The surface this binder covers has two faces: an acidic helix near the end of the target chain, with greasy and polar side chains along it, and a neighbouring sheet edge with an exposed aromatic and a charged loop beside it. The target is dTDP-6-deoxy-3,4-keto-hexulose, from Candidatus Planktophila lacus, and the sequence used may be one domain of it.

Target sequence: MNDVLLQDLDVISDDRGQLTVIEIQKTFKILLSRVFFIQTDGLTTRGGHAHRLCNQIFICNSGSVNVLCSDSKEITNYYLQDSTFALFVPKGIWVELEFQSPALITVLCDQPYMEAEYIRDVESFNLEKSI

The binder is a nanobody, a single antibody domain that reaches its target mainly through three loops, CDR1 to CDR3. Residues are numbered sequentially along each chain as shown.

Starting binder sequence: QVQLVESGGGSVQAGGSLRLSCAASGVLSGVFAFGWFRQAPGKQREFVAAINLSSGKTYYADSVKGRFTITRDNAKNTMYLQMDSLKPEDTAVYYCNALKGIVRLLVTKYWGQGTQVTVSS

Backbone model:
Amino acid sequence: MNDVLLQDLDVISDDRGQLTVIEIQKTFKILLSRVFFIQTDGLTTRGGHAHRLCNQIFICNSGSVNVLCSDSKEITNYYLQDSTFALFVPKGIWVELEFQSPALITVLCDQPYMEAEYIRDVESFNLEKSI
Amino acid sequence: QVQLVESGGGSVQAGGSLRLSCAASGVLSGVFAFGWFRQAPGKQREFVAAINLSSGKTYYADSVKGRFTITRDNAKNTMYLQMDSLKPEDTAVYYCNALKGIVRLLVTKYWGQGTQVTVSS
């Protein structure tokens, strides 16, 4: 999916642990406004919406997640695990998160929380993408 | 297969009104939205209005809000665009379109052949 960017993360490991760095503005050209975390205990789904205004970056800090993305023309799945990737999902992309096991996800957002900018209905999403 | 046939186009003076019709036929199961787009000579096709068939929610381009109204007649599988307070910049070929769901999150679009609207000063 051309607008979604999957960025490899460099993990520097030594006997003290691991270090991972994300240069947000350099790599993704956004300014952070909000960060939130998703912690799951096992088999579940989250998301099921698109944003009219908010761009987001998804990072799987531990465990794994399947990120389903749609632009109404195609569906693409991105598999994130153990701090190996950052997934940039721009506004206007529908996202669903599918978890098969415990996971911790960090989500970086360039908008504050505003319910009015969410699209939670599939038909509305598909219609608005056709405009 | 969805077929769309537009009608009701024509010439009118600025300030006048026209009503466009779009008759839909064929395999209509899965069609969840109708819309109107327009294309003036030398310009890209632009959105005008749409209606979601499940919710009845309507959408309008800013340039037509308050002047155009999209409605439907479910019994006849027909959609209408009432165009009031017409301006010369509304001159274009108007196209009806329909959205049909294939599976969740994927759609196909169908287009009519267009009807000319000409608004003179």
């Amino acid at each position: 999916m051309n607008d979604v960017l999957l960025q490899d993360l460099d993990v520097i490991s030594d006997d003290r642990g691991q270090l991972t760095v994300i240069e947000i503005q350099k790599t993704f050209k956004i300014l952070l406004s909000r960060v939130f975390f998703i912690q799951t205990d096992g088999l579940t789904t989250r998301g099921g919406h698109a944003h009219r205004l908010c761009n987001q970056i998804f990072i799987c800090n531990s465990g794994s997640v399947n990120v389903l993305c749609s632009d109404s023309k195609e569906i693409t799945n991105y598999y994130l695990q153990d701090s190996t990737f950052a997934l940039f999902v721009p506004k206007g992309i529908w996202v669903e998160l599918e978890f098969q096991s415990p996971a911790l996800i960090t989500v970086l957002c360039d908008q504050p929380y505003m319910e009015a900018e969410y699209i939670r209905d599939v038909e509305s999403f598909n219609l608005e993408k056709s405009i | 297969q969805v077929q769309l046939v537009e009608s009701g186009g024509g010439s009118v003076q600025a300030g006048g009104s026209l009503r466009l019709s779009c008759a839909a036929s064929g395999v209509l199961s899965g069609v969840f939205a109708f819309g109107w787009f327009r294309q003036a000579p030398g310009k890209q096709r632009e959105f005008v209005a749409a209606i979601n068939l499940s919710s009845g929610k309507t959408y309008y381009a800013d340039s037509v809000k308050g002047r155009f109204t999209i409605t439907r007649d479910n019994a006849k599988n027909t959609m209408y665009l009432q165009m009031d307070s017409l301006k010369p910049e509304d001159t274009a070929v108007y196209y009806c379109n329909a959205l049909k769901g294939i599976v969740r999150l994927l759609v196909t679009k169908y287009w009519g052949q267009g009807t000319q609207v000409t608004v003179s000063s």

Every structure and every outcome below was computed, not measured in a laboratory.

In the starting model, the binder's F32 and A33 (CDR1) lay against the target helix around L127, and its S54 (CDR2) hydrogen-bonded to the target's E123. Y59 covered L127, E128 and I131, while the framework residues F37 and F47 held I131. CDR3 did the most: L105 sat among S70, I75, W94, V122 and F125 of the target, R104 paired with E96, L106 covered K73, E74 and I75, V107 met N126, and L99 and K109 reached S130.

### Candidate 1: S to R at position 54

This swap replaced a small polar CDR2 residue with a long, positively charged one. The old S54 hydrogen-bonded to the target's E123. Flagging S54R: probably much looser than the running best, which stayed the starting design. The model no longer settled on a placement for the binder, so there were no new contacts to read. R's bulk may have been hard to fit here, although its charge should suit E123.

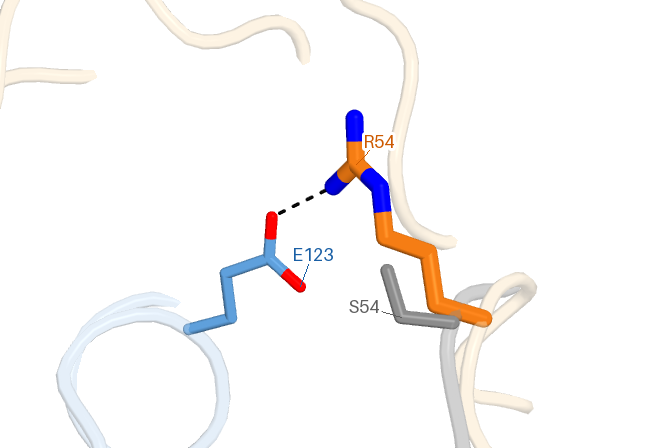
S to R at position 54, beside the target's E123, with the old side chain in gray, the new one in orange and the target's residues in blue. Dashes in these pictures mark polar contacts in a single prediction; the discussion ignores those that don't recur across predictions.

### Candidate 2: L to I at position 99

L99, in CDR3, packed against L127 and S130 of the target. The swap kept the side chain greasy and the same size, but moved its branch point. If L99I is tested, it should come out ahead of the running best, and it became the new one. I99 kept both contacts. Elsewhere, the binder's N52 now touched L127, and its K57 no longer sat near the target's like-charged R52. Easing that repulsion may have contributed.

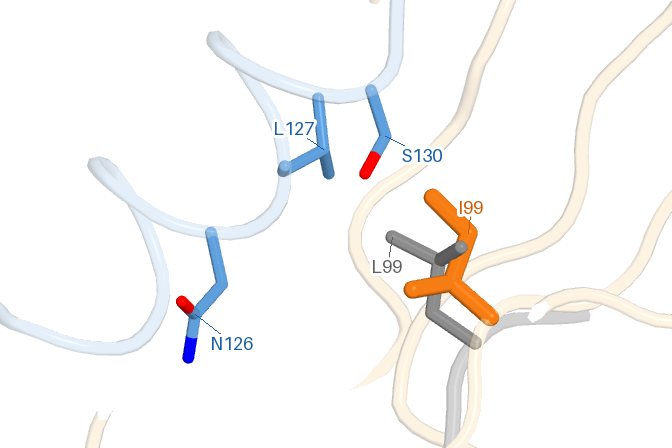
L to I at position 99, near N126, L127 and S130 of the target.

### Candidate 3: L to W at position 105

L105 was the most buried-looking residue of CDR3, set among S70, W94, V122 and F125 of the target, with its backbone hydrogen-bonded to S70. The swap put in the largest side chain of all. Binding to the target after L105W: predicted to be strongly reduced, so the running best was kept. No dependable placement came back. The likely reason is size, since W needs much more room than L among so many neighbours.

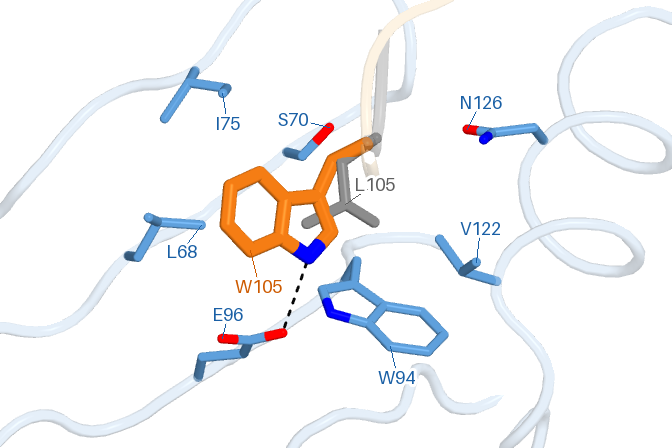
L to W at position 105, with L68, S70, I75, W94, E96, V122 and N126 of the target around it.

### Candidate 4: N to F at position 52

N52, in CDR2, touched the target's L127 in the running best. The swap traded a modest polar side chain for a large aromatic one. If I had to sum up N52F in a word, it'd be worse, and by a wide margin in the prediction; it was not carried forward. The modelled complex lost its definition, leaving no contacts to compare. F could in principle have favoured L127, so its bulk, or its lack of polarity near E123, is the likelier problem.

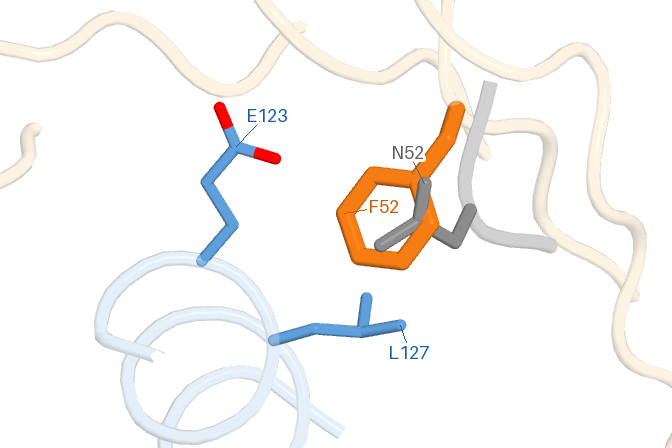
N to F at position 52, near E123 and L127 of the target.

### Candidate 5: L to N at position 106

L106, in CDR3, lay across K73, E74 and I75 on the target's loop and strand. The swap replaced a greasy side chain with a polar one. The L106N change seems to hurt badly, as far as the model can tell, and the running best stood. The binder's position became uncertain, so nothing can be said of new contacts. N offers little greasy surface to I75, which probably cost the design some of its grip.

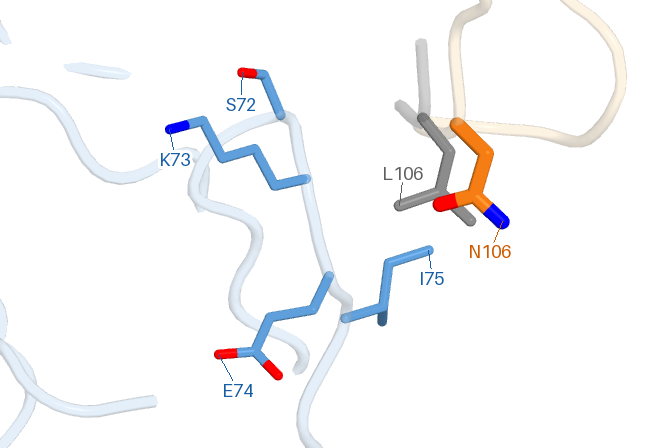
L to N at position 106, near S72, K73, E74 and I75 of the target.

### Candidate 6: N to S at position 52

Position 52 came up again, with N52 still resting on the target's L127. This time the replacement was smaller and still polar. Flagging N52S: probably tighter than the running best, and it took over that role, joining I99. S52 exchanged the contact with L127 for a hydrogen bond to E123. A small polar group beside an acidic side chain is a sensible match, and that bond is the likely source of the gain.

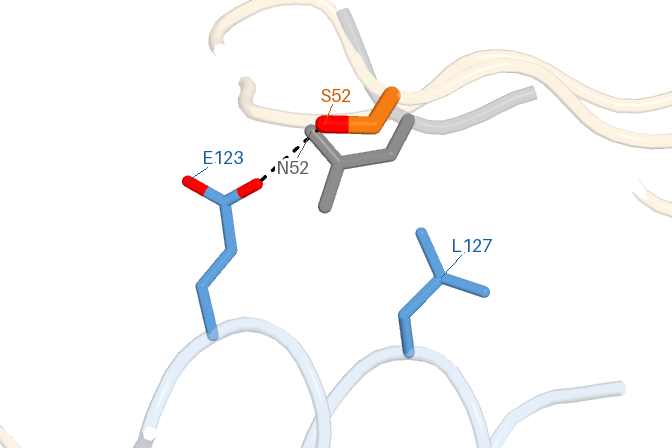
N to S at position 52, near E123 and L127 of the target.

### Candidate 7: F to Y at position 34

F34 belongs to CDR1 but had no steady contact with the target. The swap kept the aromatic ring and added a hydroxyl. If F34Y is tested, it should come out level with the running best, which was left unchanged. Y34 made no steady contact with the target either. A small change away from the interface would be expected to matter little.

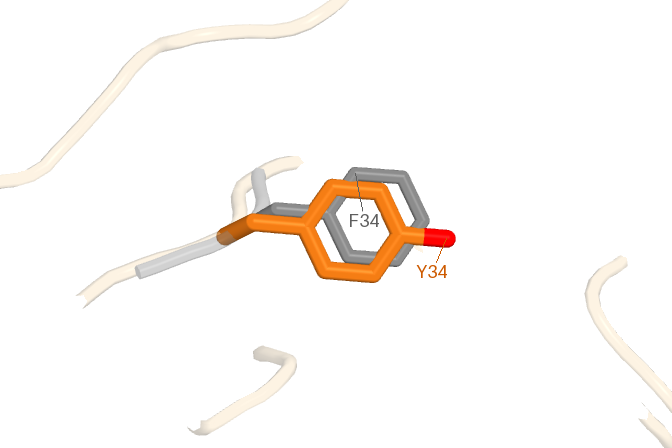
F to Y at position 34, where no target residue lies close enough to be drawn.

### Candidate 8: L to V at position 106

L106 still covered K73, E74 and I75 of the target. The swap kept the side chain greasy but made it shorter. Binding to the target after L106V: reduced, by prediction, so L106 stayed in the running best. V106 touched the same three residues. The contact list therefore doesn't explain the drop; a smaller side chain may simply have filled the space less well on this background.

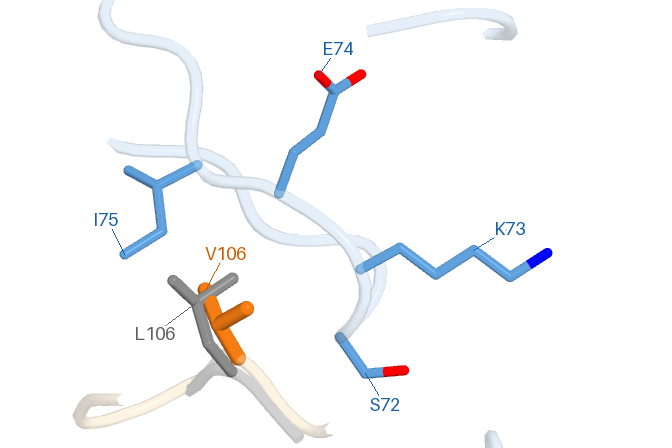
L to V at position 106, near S72, K73, E74 and I75 of the target.

### Candidate 9: R to Q at position 104

R104, in CDR3, formed a salt bridge with the target's E96 and also lay against V122. The swap kept a fairly long polar side chain but removed its charge. If I had to sum up R104Q in a word, it'd be worse, with a large predicted loss, and R104 was retained. Q104 still met V122 but had no salt bridge. Losing the charge opposite E96 is the likely reason.

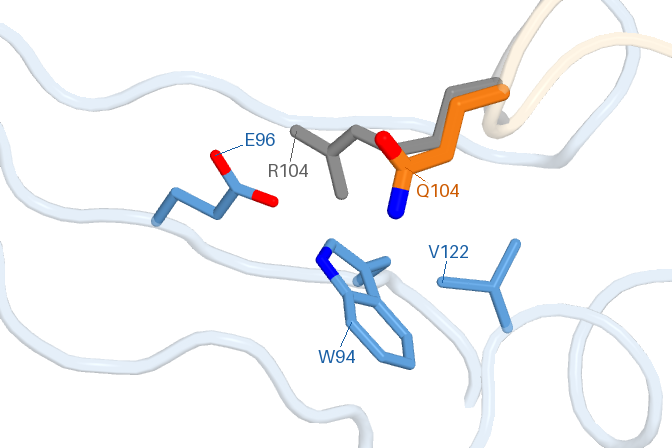
R to Q at position 104, near W94, E96 and V122 of the target.

### Candidate 10: S to R at position 54

The earlier swap returned, now on a running best carrying I99 and S52. S54 again hydrogen-bonded to the target's E123. The S54R change seems to do nothing to predicted binding here, and S54 was kept. This time the binder held its place, and R54 both lay against E123 and formed a salt bridge with it. The new charge pairing may roughly have made up for the lost hydrogen bond.

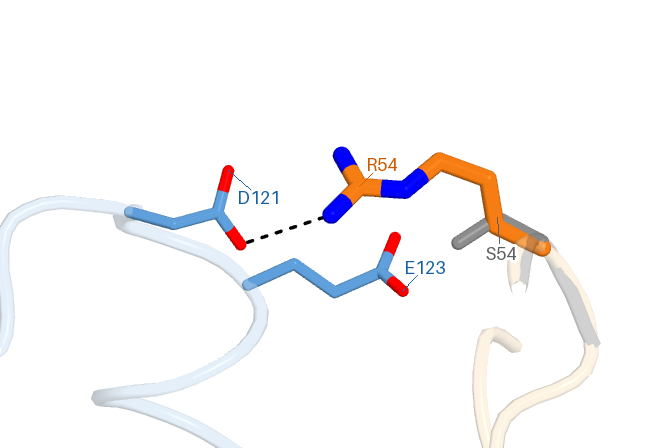
S to R at position 54 on the newer background, near D121 and E123 of the target.

### Candidate 11: A to Y at position 33

A33, in CDR1, made a small greasy contact with the target's L127. The swap put a large aromatic side chain in its place. Flagging A33Y: probably much looser than the running best, which did not change. The model gave no trustworthy placement of the binder. A tight fit against the helix is the likely obstacle, as Y is far bulkier than A.

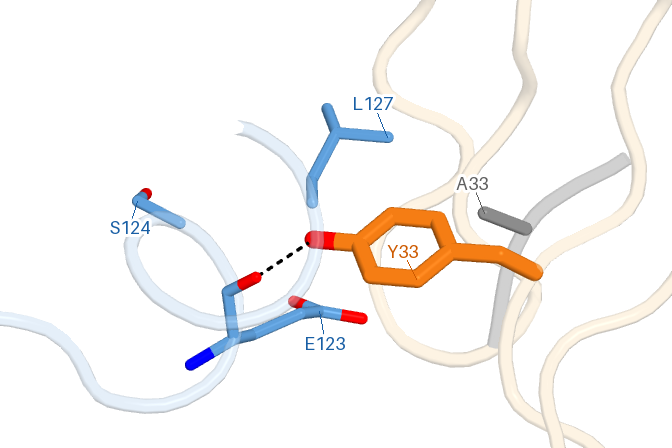
A to Y at position 33, near E123, S124 and L127 of the target.

### Candidate 12: S to D at position 54

S54 was still hydrogen-bonded to E123 of the target. This swap introduced a negative charge at nearly the same size. If S54D is tested, it should come out behind the running best, so S54 remained. D54 ended up near E123 without the hydrogen bond. Two negative charges side by side repel each other, which probably explains the loss.

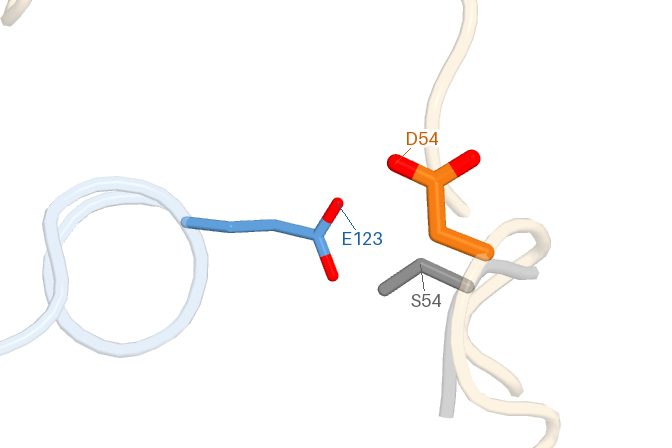
S to D at position 54, facing the target's E123.

### Candidate 13: K to Y at position 109

K109, near the end of CDR3, packed against the target's S130, and its side chain hydrogen-bonded to that residue's backbone. The swap exchanged a flexible charged chain for an aromatic one. Binding to the target after K109Y: reduced, the model suggests, and K109 was kept. Y109 still packed against S130 but without the hydrogen bond, whose loss is the likely cost. I99 regained L127, evidently not enough to compensate.

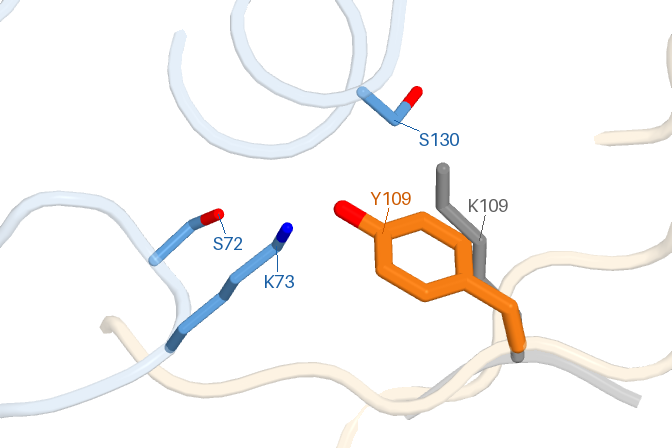
K to Y at position 109, near S72, K73 and S130 of the target.

### Candidate 14: G to Y at position 101

G101, in CDR3, had no steady contact with the target. The swap gave this bare position a large aromatic side chain. If I had to sum up G101Y in a word, it'd be better, on prediction alone, and it joined I99 and S52 in the running best. Y101 itself only grazed E123 and N126. Elsewhere, the backbone of R104 gained a hydrogen bond to N126, and L105 packed against I75. The benefit may come from a CDR3 loop better settled by losing its flexible G.

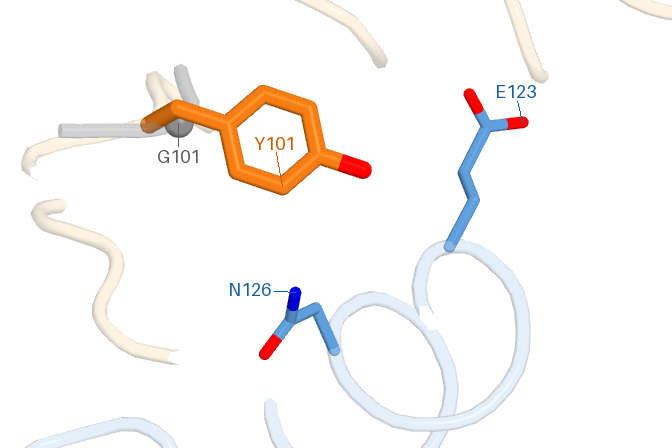
G to Y at position 101, near E123 and N126 of the target.

### Candidate 15: S to R at position 54

The same swap was tried on the background that now included Y101. S54 began from its usual hydrogen bond to the target's E123. The S54R change seems to do nothing, within what the prediction can resolve, and the running best kept S54. R54 paired with both D121 and E123. As before, the added charge attraction may only have offset what S already supplied.

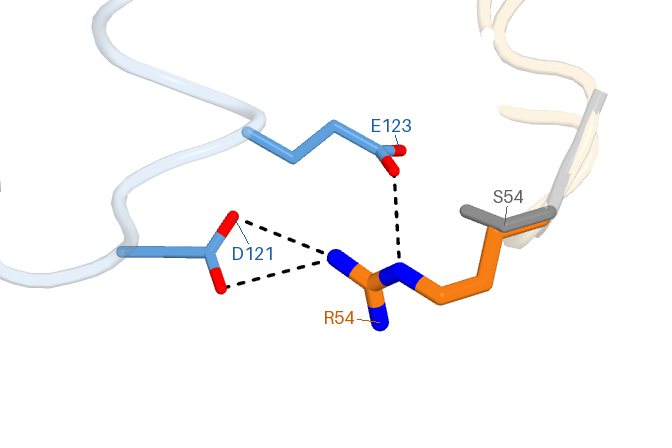
S to R at position 54 with Y101 present, near D121 and E123 of the target.

### Candidate 16: R to N at position 104

R104 now had three links to the target: the salt bridge with E96, packing against V122, and a backbone hydrogen bond to N126. The swap left a shorter, uncharged side chain. Flagging R104N: probably looser than the running best, so R104 stayed. N104 kept V122 and the backbone bond but lost the salt bridge, the likely reason for the drop, as with Q.

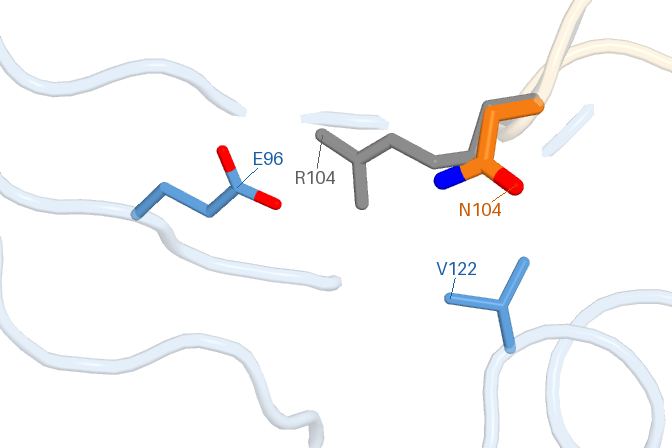
R to N at position 104, near E96 and V122 of the target.

### Candidate 17: L to V at position 106

This swap also came back, now with Y101 in place. L106 covered K73, E74 and I75 of the target, as before. If L106V is tested, it should come out ahead of the running best, and it replaced it. V106 touched the same three residues, so the contacts don't explain the gain, or why the earlier attempt went the other way. The changed CDR3 background may matter.

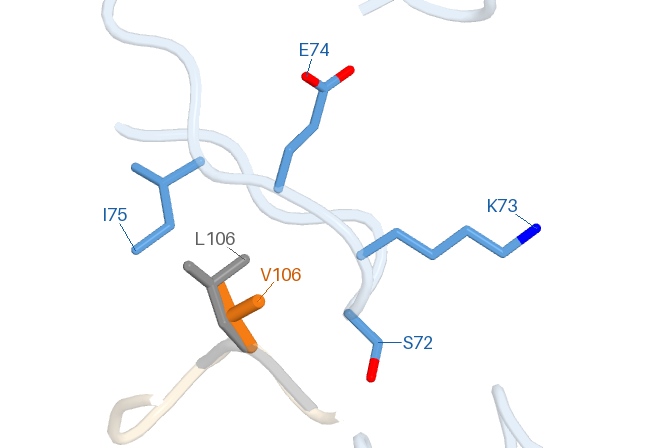
L to V at position 106 with Y101 present, near S72, K73, E74 and I75 of the target.

### The overall best

The last candidate was the best overall, combining I99, S52, Y101 and V106. It is predicted to bind far better than the starting design, with a confidently modelled interface.

Final binder sequence: QVQLVESGGGSVQAGGSLRLSCAASGVLSGVFAFGWFRQAPGKQREFVAAISLSSGKTYYADSVKGRFTITRDNAKNTMYLQMDSLKPEDTAVYYCNAIKYIVRLVVTKYWGQGTQVTVSS

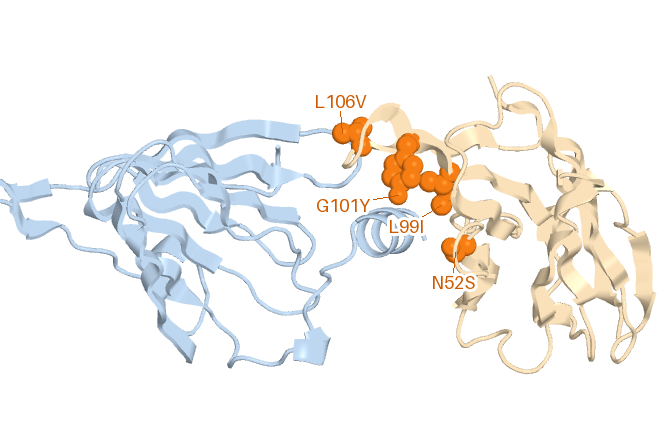
The whole final complex, with the target in pale blue, the binder in pale orange and the four changed side chains as orange spheres.

### What this target wants from a binder

The predictions favor a CDR3 that bridges both faces. Position 104 needs a positive charge for E96: both uncharged replacements lost that salt bridge and fell back. Position 105 suits a mid-sized greasy side chain, and W looks too large. Position 106 also wants a greasy residue, since N did badly, but the choice between L and V depended on the background. I at 99 and Y at 101 each helped when introduced, though neither position was tested further. K at 109 was favored over Y.

Against the helix, small side chains did best. Near E123, S suited both 52 and 54. F at 52 and Y at 33 were predicted to be very damaging, so bulk there is best avoided. At 54, a negative charge should be avoided too, while R was no better than S on later backgrounds and much worse on the first. F32, F37, F47, Y59 and V107 also touch the target in the final model, but they were never varied, so their importance remains an open question.